# Mutations in a nanobody against ribosomal protein uL22

The target was bacterial large ribosomal subunit protein uL22: MKAVARHVRIPPRKARLAIDLVRGKPVGEALVILQRLPNKSARIAKKVLESAVANAVHNDGLSPSVLYIERAYVDEGPRWKRILPKDRGRAFRILKRTSHITIELGIGAPQAQPRGRRARSTAASQQEEQK

Starting nanobody, numbered sequentially along the chain: QVKLEESGGGLVQAGGSLRLSCAASGSTSSISNMGWFRQAPGKEREFVADIILGPDLTYYADSVKGRFTIYRDNYKNTVYLQMNSLKPEDTAVYYCNAHAFYPWRTYWGQGTQVTVSS

All structures and effects on binding here came from a prediction model, and none was measured.

1. Y59I changed a CDR2 tyrosine that packed against the target's V53, V57 and P64. The mutation made for a far worse predicted binder. The mutant could not be placed reliably on the target. Isoleucine is hydrophobic too, but probably lacked the reach and flat face to cover all three residues.

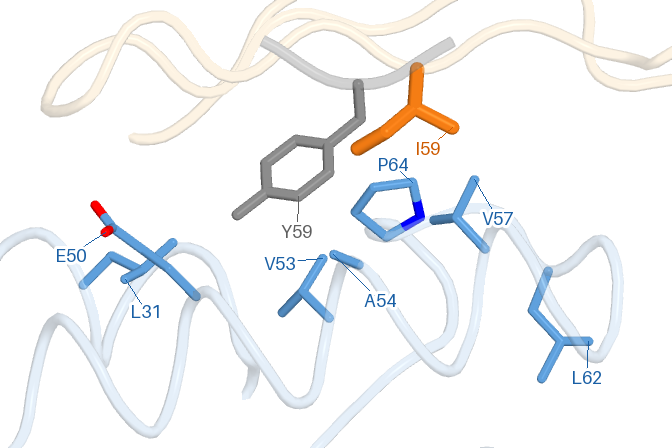
Y59I near target V53, V57 and P64, with the old side chain in gray, the new one in orange and target residues in blue. Only one of the repeated predictions is pictured each time, with dashes for its possible hydrogen bonds; only those that persist from model to model count as bonds in the text.

2. I52G removed a CDR2 side chain that lay against target G28 and L31. Predicted binding was greatly weakened relative to the parent sequence. No dependable complex emerged. Glycine presumably left this nonpolar patch of helix uncovered and may have loosened the loop.

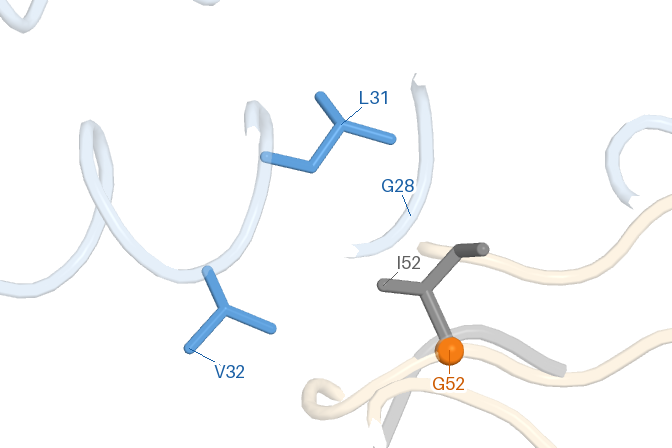
I52G laid onto the parent's pose, with target G28, L31 and V32.

3. N97E put a negative charge at the base of CDR3, where the asparagine grazed target S65. Predicted affinity was lower than the parent's. The mutant's position was uncertain, and so slight an original contact did not readily explain the loss.

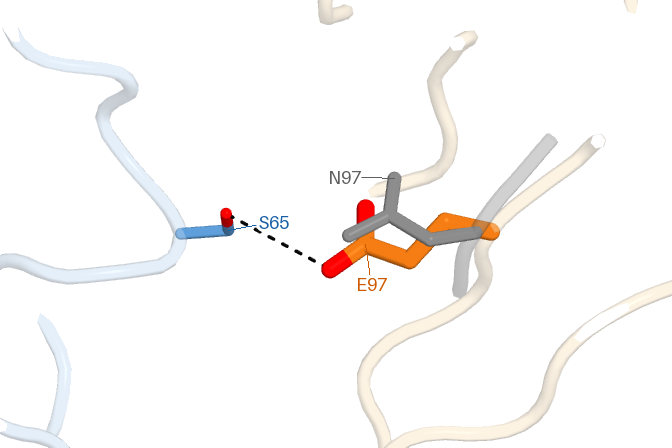
N97E beside target S65.

4. D50G stripped the side chain from a CDR2 aspartate that rested on target P64. Versus the parent sequence, the mutant was predicted to bind far worse. It found no convincing orientation. The aspartate may have filled space beside the proline or supported neighboring binder side chains.

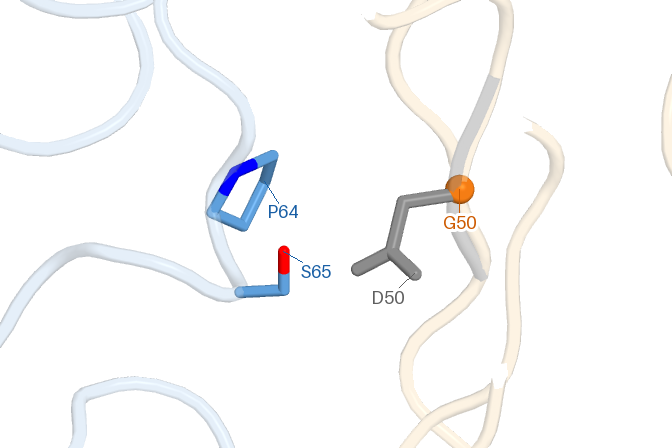
D50G overlaid on the parent's pose, with target P64 and S65.

5. L57A shortened a CDR2 leucine that touched target L31 and E50. It weakened modelled binding. The new contacts could not be established, but a methyl group was probably too short to span the two helical residues.

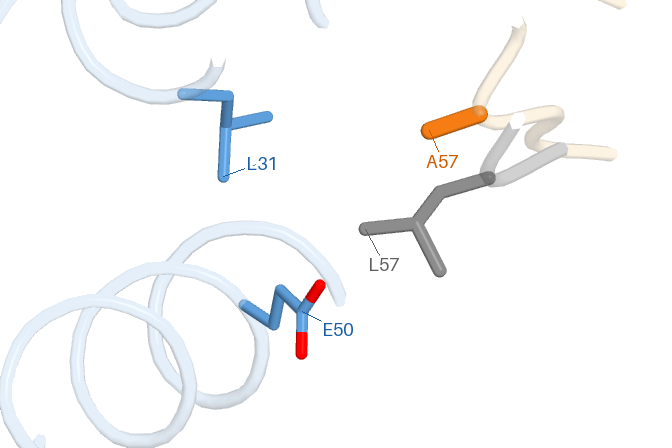
L57A near target L31 and E50.

6. Y59E and F101Y were made together. Binder Y59 had covered target V53, V57 and P64, while F101 in CDR3 lay against target E29. The pair made for a much poorer predicted binder, with no trustworthy placement. A charge on the hydrophobic patch was a plausible cause, given the cost of Y59I, but the effect of F101Y could not be separated.

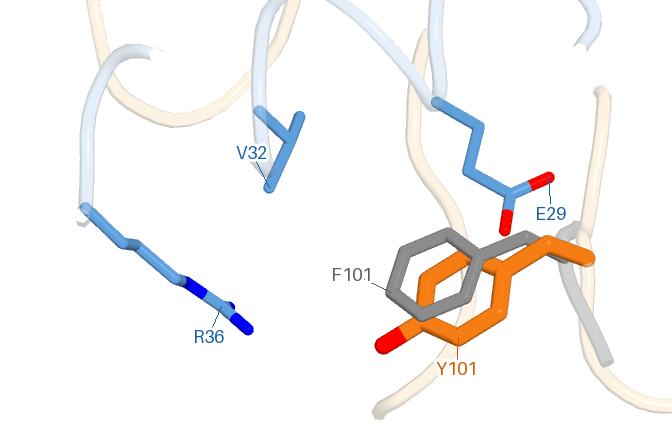
F101Y laid onto the parent's pose, with target E29, V32 and R36.

7. N33K lengthened a CDR1 residue that only brushed target G28 and S65. The computed binding was sharply weakened relative to the parent, and the complex was poorly defined. Light contact need not mean spare room, and a long, charged lysine may not have fitted here.

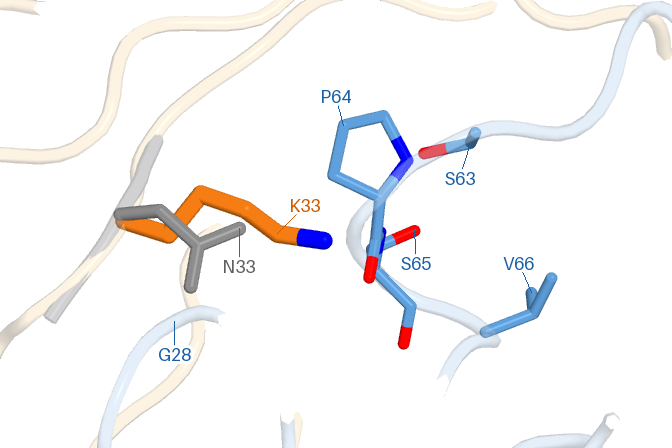
N33K superimposed on the parent's pose, with target G28, P64 and S65.

8. I52L and P55D both altered CDR2, where the isoleucine met target G28 and L31 and the proline met target Q35. Expected affinity was far lower than the parent's. No reliable binding mode appeared. Leucine's different branching, the loss of proline's rigidity or the added charge could each have been responsible.

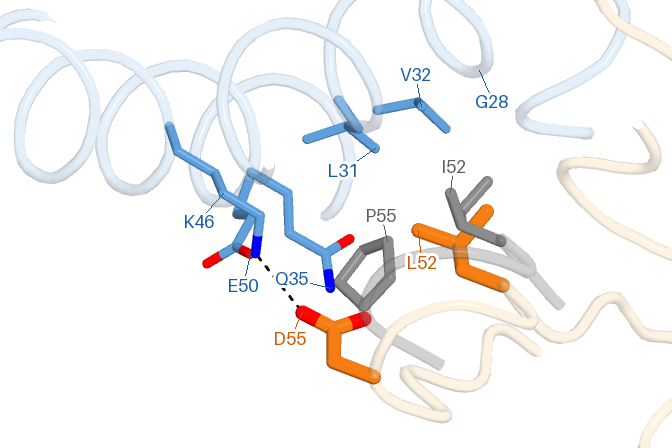
I52L and P55D near target G28, L31 and Q35.

9. S32F placed an aromatic ring in CDR1, where the serine had sat against target G28. The mutant was predicted to bind much worse than the parent sequence. Its orientation was unresolved. A glycine lets a partner approach the helix backbone closely, so the ring probably had too little room.

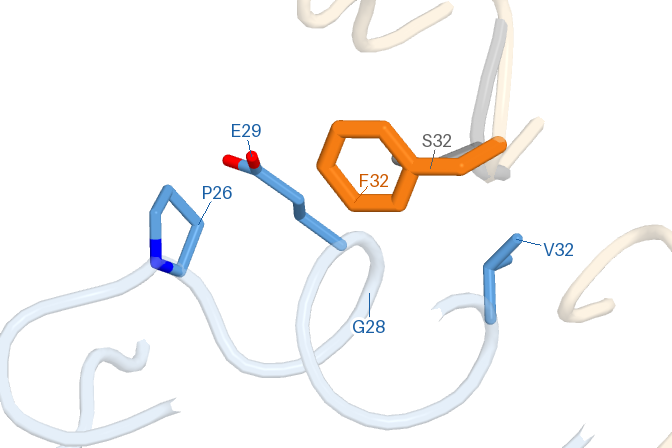
S32F laid onto the parent's pose, with target P26, G28 and E29.

10. H99K replaced a CDR3 histidine that packed against target S65 and hydrogen-bonded to its backbone. It strengthened predicted binding, and the mutant became the parent sequence. K99 still touched S65, without that hydrogen bond, and also reached target P26, while binder N97 gained a hydrogen bond to S65. The flexible lysine may have bridged the two target residues and let N97 settle closer.

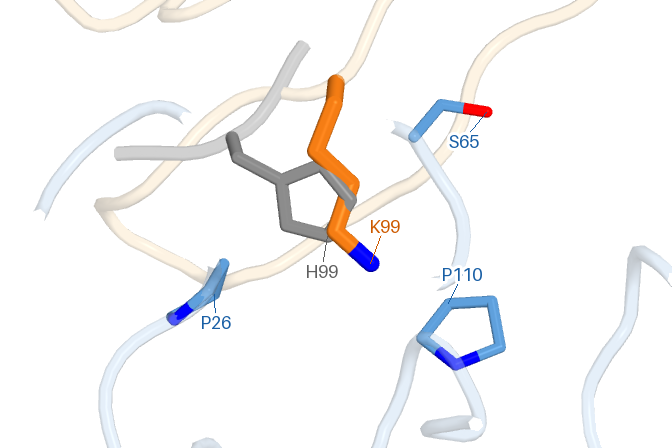
H99K with target P26, S65 and P110.

11. G54E added an acidic side chain in CDR2, where the glycine made only glancing contact with target Q35. It made for a far worse predicted binder than the H99K parent. The model could not settle on a complex. The loop may have needed a backbone conformation that glycine adopts easily.

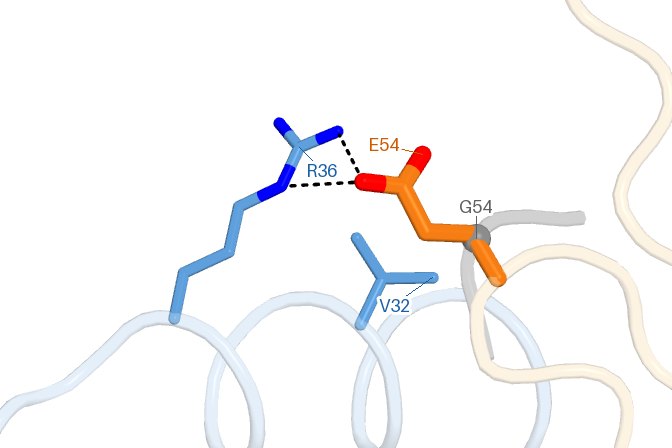
G54E near target V32 and R36.

12. D50S put a smaller, neutral side chain in place of the aspartate against target P64. Predicted binding was greatly weakened relative to the parent, and the placement was unreliable. Together with D50G, this suggested that aspartate's size or charge mattered and that a small polar group was not enough.

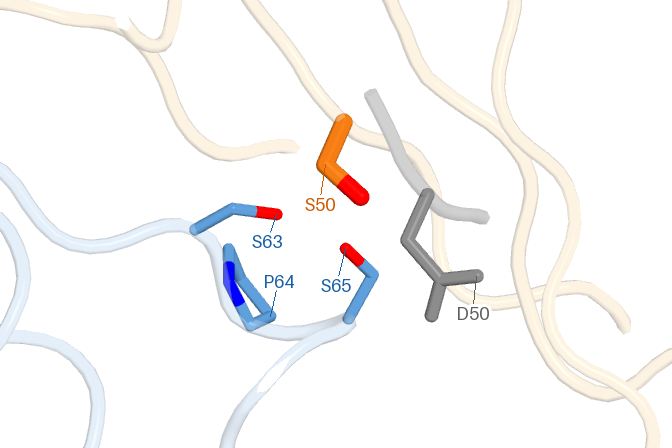
D50S beside target S63, P64 and S65.

13. P55L exchanged the CDR2 proline, which in this parent touched target V32 and Q35. Modelled affinity was much lower. The mutant had no credible position on the target. Leucine stayed nonpolar but gave up the ring, so proline's compact shape or its hold on the backbone probably mattered, which was also consistent with the mutant carrying P55D.

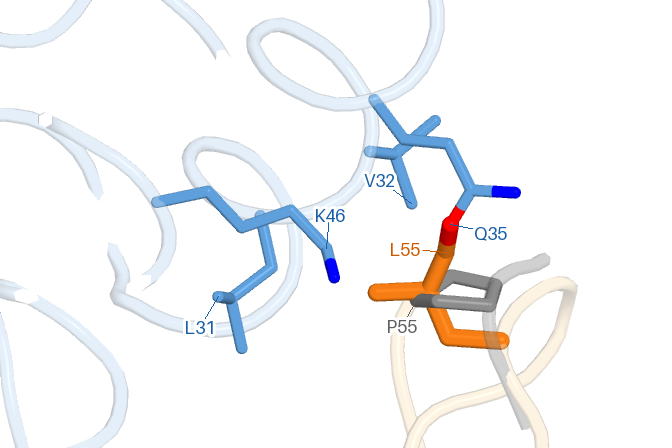
P55L near target V32, Q35 and K46.

14. L57G removed the side chain that met target L31 and E50. Versus the parent sequence, it was expected to bind far worse. No well-defined complex formed in the model. As with alanine, the packing was probably lost, and glycine may also have made CDR2 floppier.

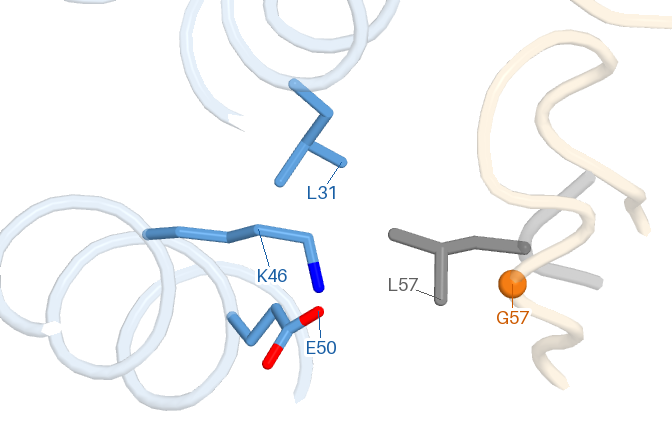
L57G near target L31, K46 and E50.

15. L57W enlarged the same leucine, against target L31 and E50. It severely weakened predicted binding and left the arrangement in doubt. With two smaller residues and a larger one all unfavorable, the site appeared to suit a side chain of about leucine's size.

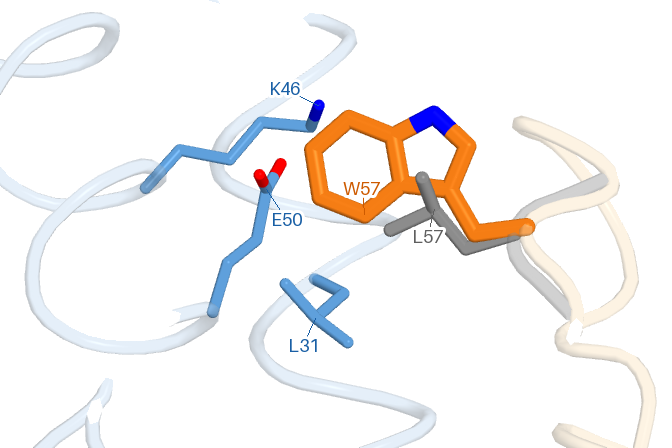
L57W overlaid on the parent's pose, with target L31, K46 and E50.

16. P103Y replaced a CDR3 proline that had no consistent contact with the target. It made for a better predicted binder and was carried forward with H99K. Y103 only skimmed target P26, but the nanobody shifted: its F101 reached target V32, its Y102 backbone hydrogen-bonded to target E29, and its W104 met target Y68. The benefit was probably indirect, with the loop free to rearrange once the proline was gone.

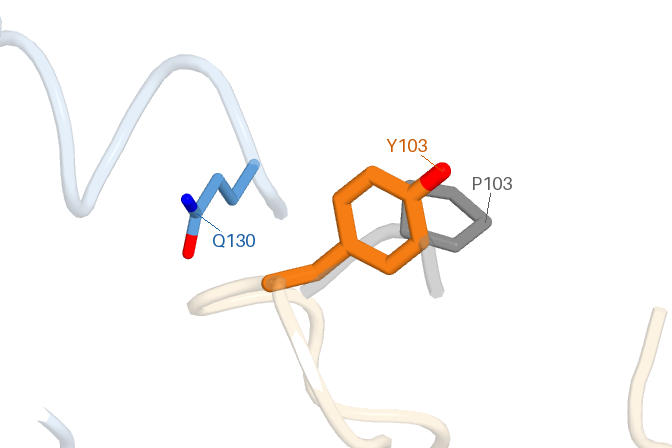
P103Y with the earlier binder laid onto the new pose, and target Q130.

17. W104F and R105H changed adjacent CDR3 residues. The tryptophan had packed against target P26, Y68, G108, A109 and P110, while the arginine grazed target Q130. Computed binding improved relative to the parent sequence, and both mutations were kept. F104 lost G108, retained the other partners and added target K25. H105 made no persistent contact, and binder S32 gained contact with target E29. The smaller ring may have seated better among these loops, although neither mutation was tested alone.

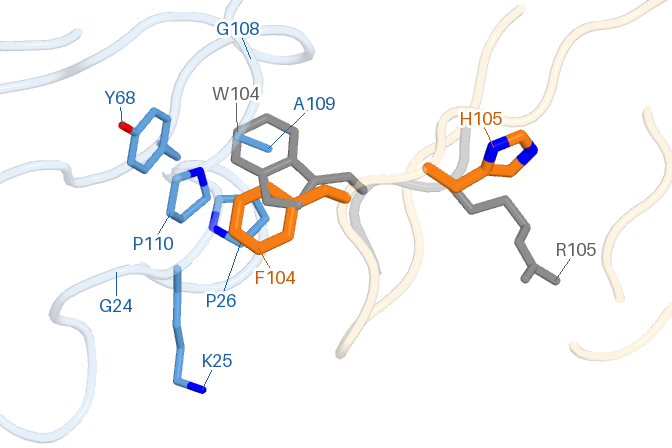
W104F and R105H with target K25, P26, Y68, A109 and P110.

The best design carried H99K, P103Y, W104F and R105H, all in CDR3. It was predicted to bind far better than the starting nanobody, with a confidently modelled interface.

Final sequence: QVKLEESGGGLVQAGGSLRLSCAASGSTSSISNMGWFRQAPGKEREFVADIILGPDLTYYADSVKGRFTIYRDNYKNTVYLQMNSLKPEDTAVYYCNAKAFYYFHTYWGQGTQVTVSS

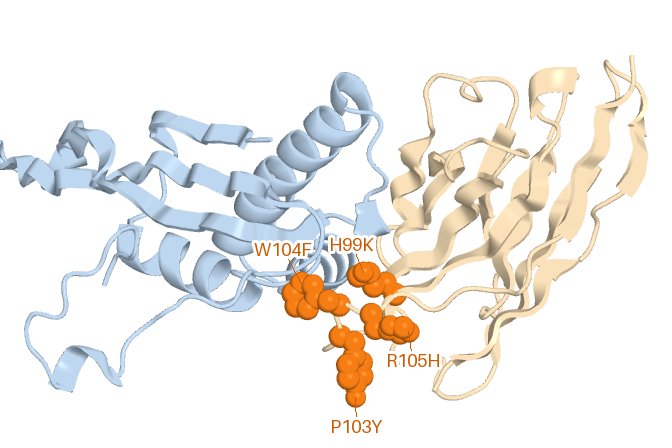
The final complex, with the target in pale blue, the binder in pale orange and the mutated side chains as orange spheres.

Against this target, the predictions favored keeping CDR2 intact. That meant the aromatic Y59 over target V53, V57 and P64, the mid-sized aliphatic I52 and L57 around target L31, and D50 against target P64, with G54 and P55 probably shaping the loop. Framework F37 and F47, never varied, covered the target's L62–P64 stretch. In CDR1, the small S32 suited the close approach to target G28 and E29.

In CDR3, the predictions favored N97 and K99 at target S65, both hydrogen-bonded to it in the final model, K99 through the target's backbone. They also favored tyrosine over proline at binder position 103. The resulting loop placed F101 on target E29 and V32, the Y102 backbone on target E29, and the F104 ring among target K25, P26, Y68, A109 and P110.

The changes disfavored in the predictions were trimming binder positions 50, 52, 57 or 59, adding large rings at 32 or 57, putting long charged side chains at 33, 54 or 97, and replacing P55.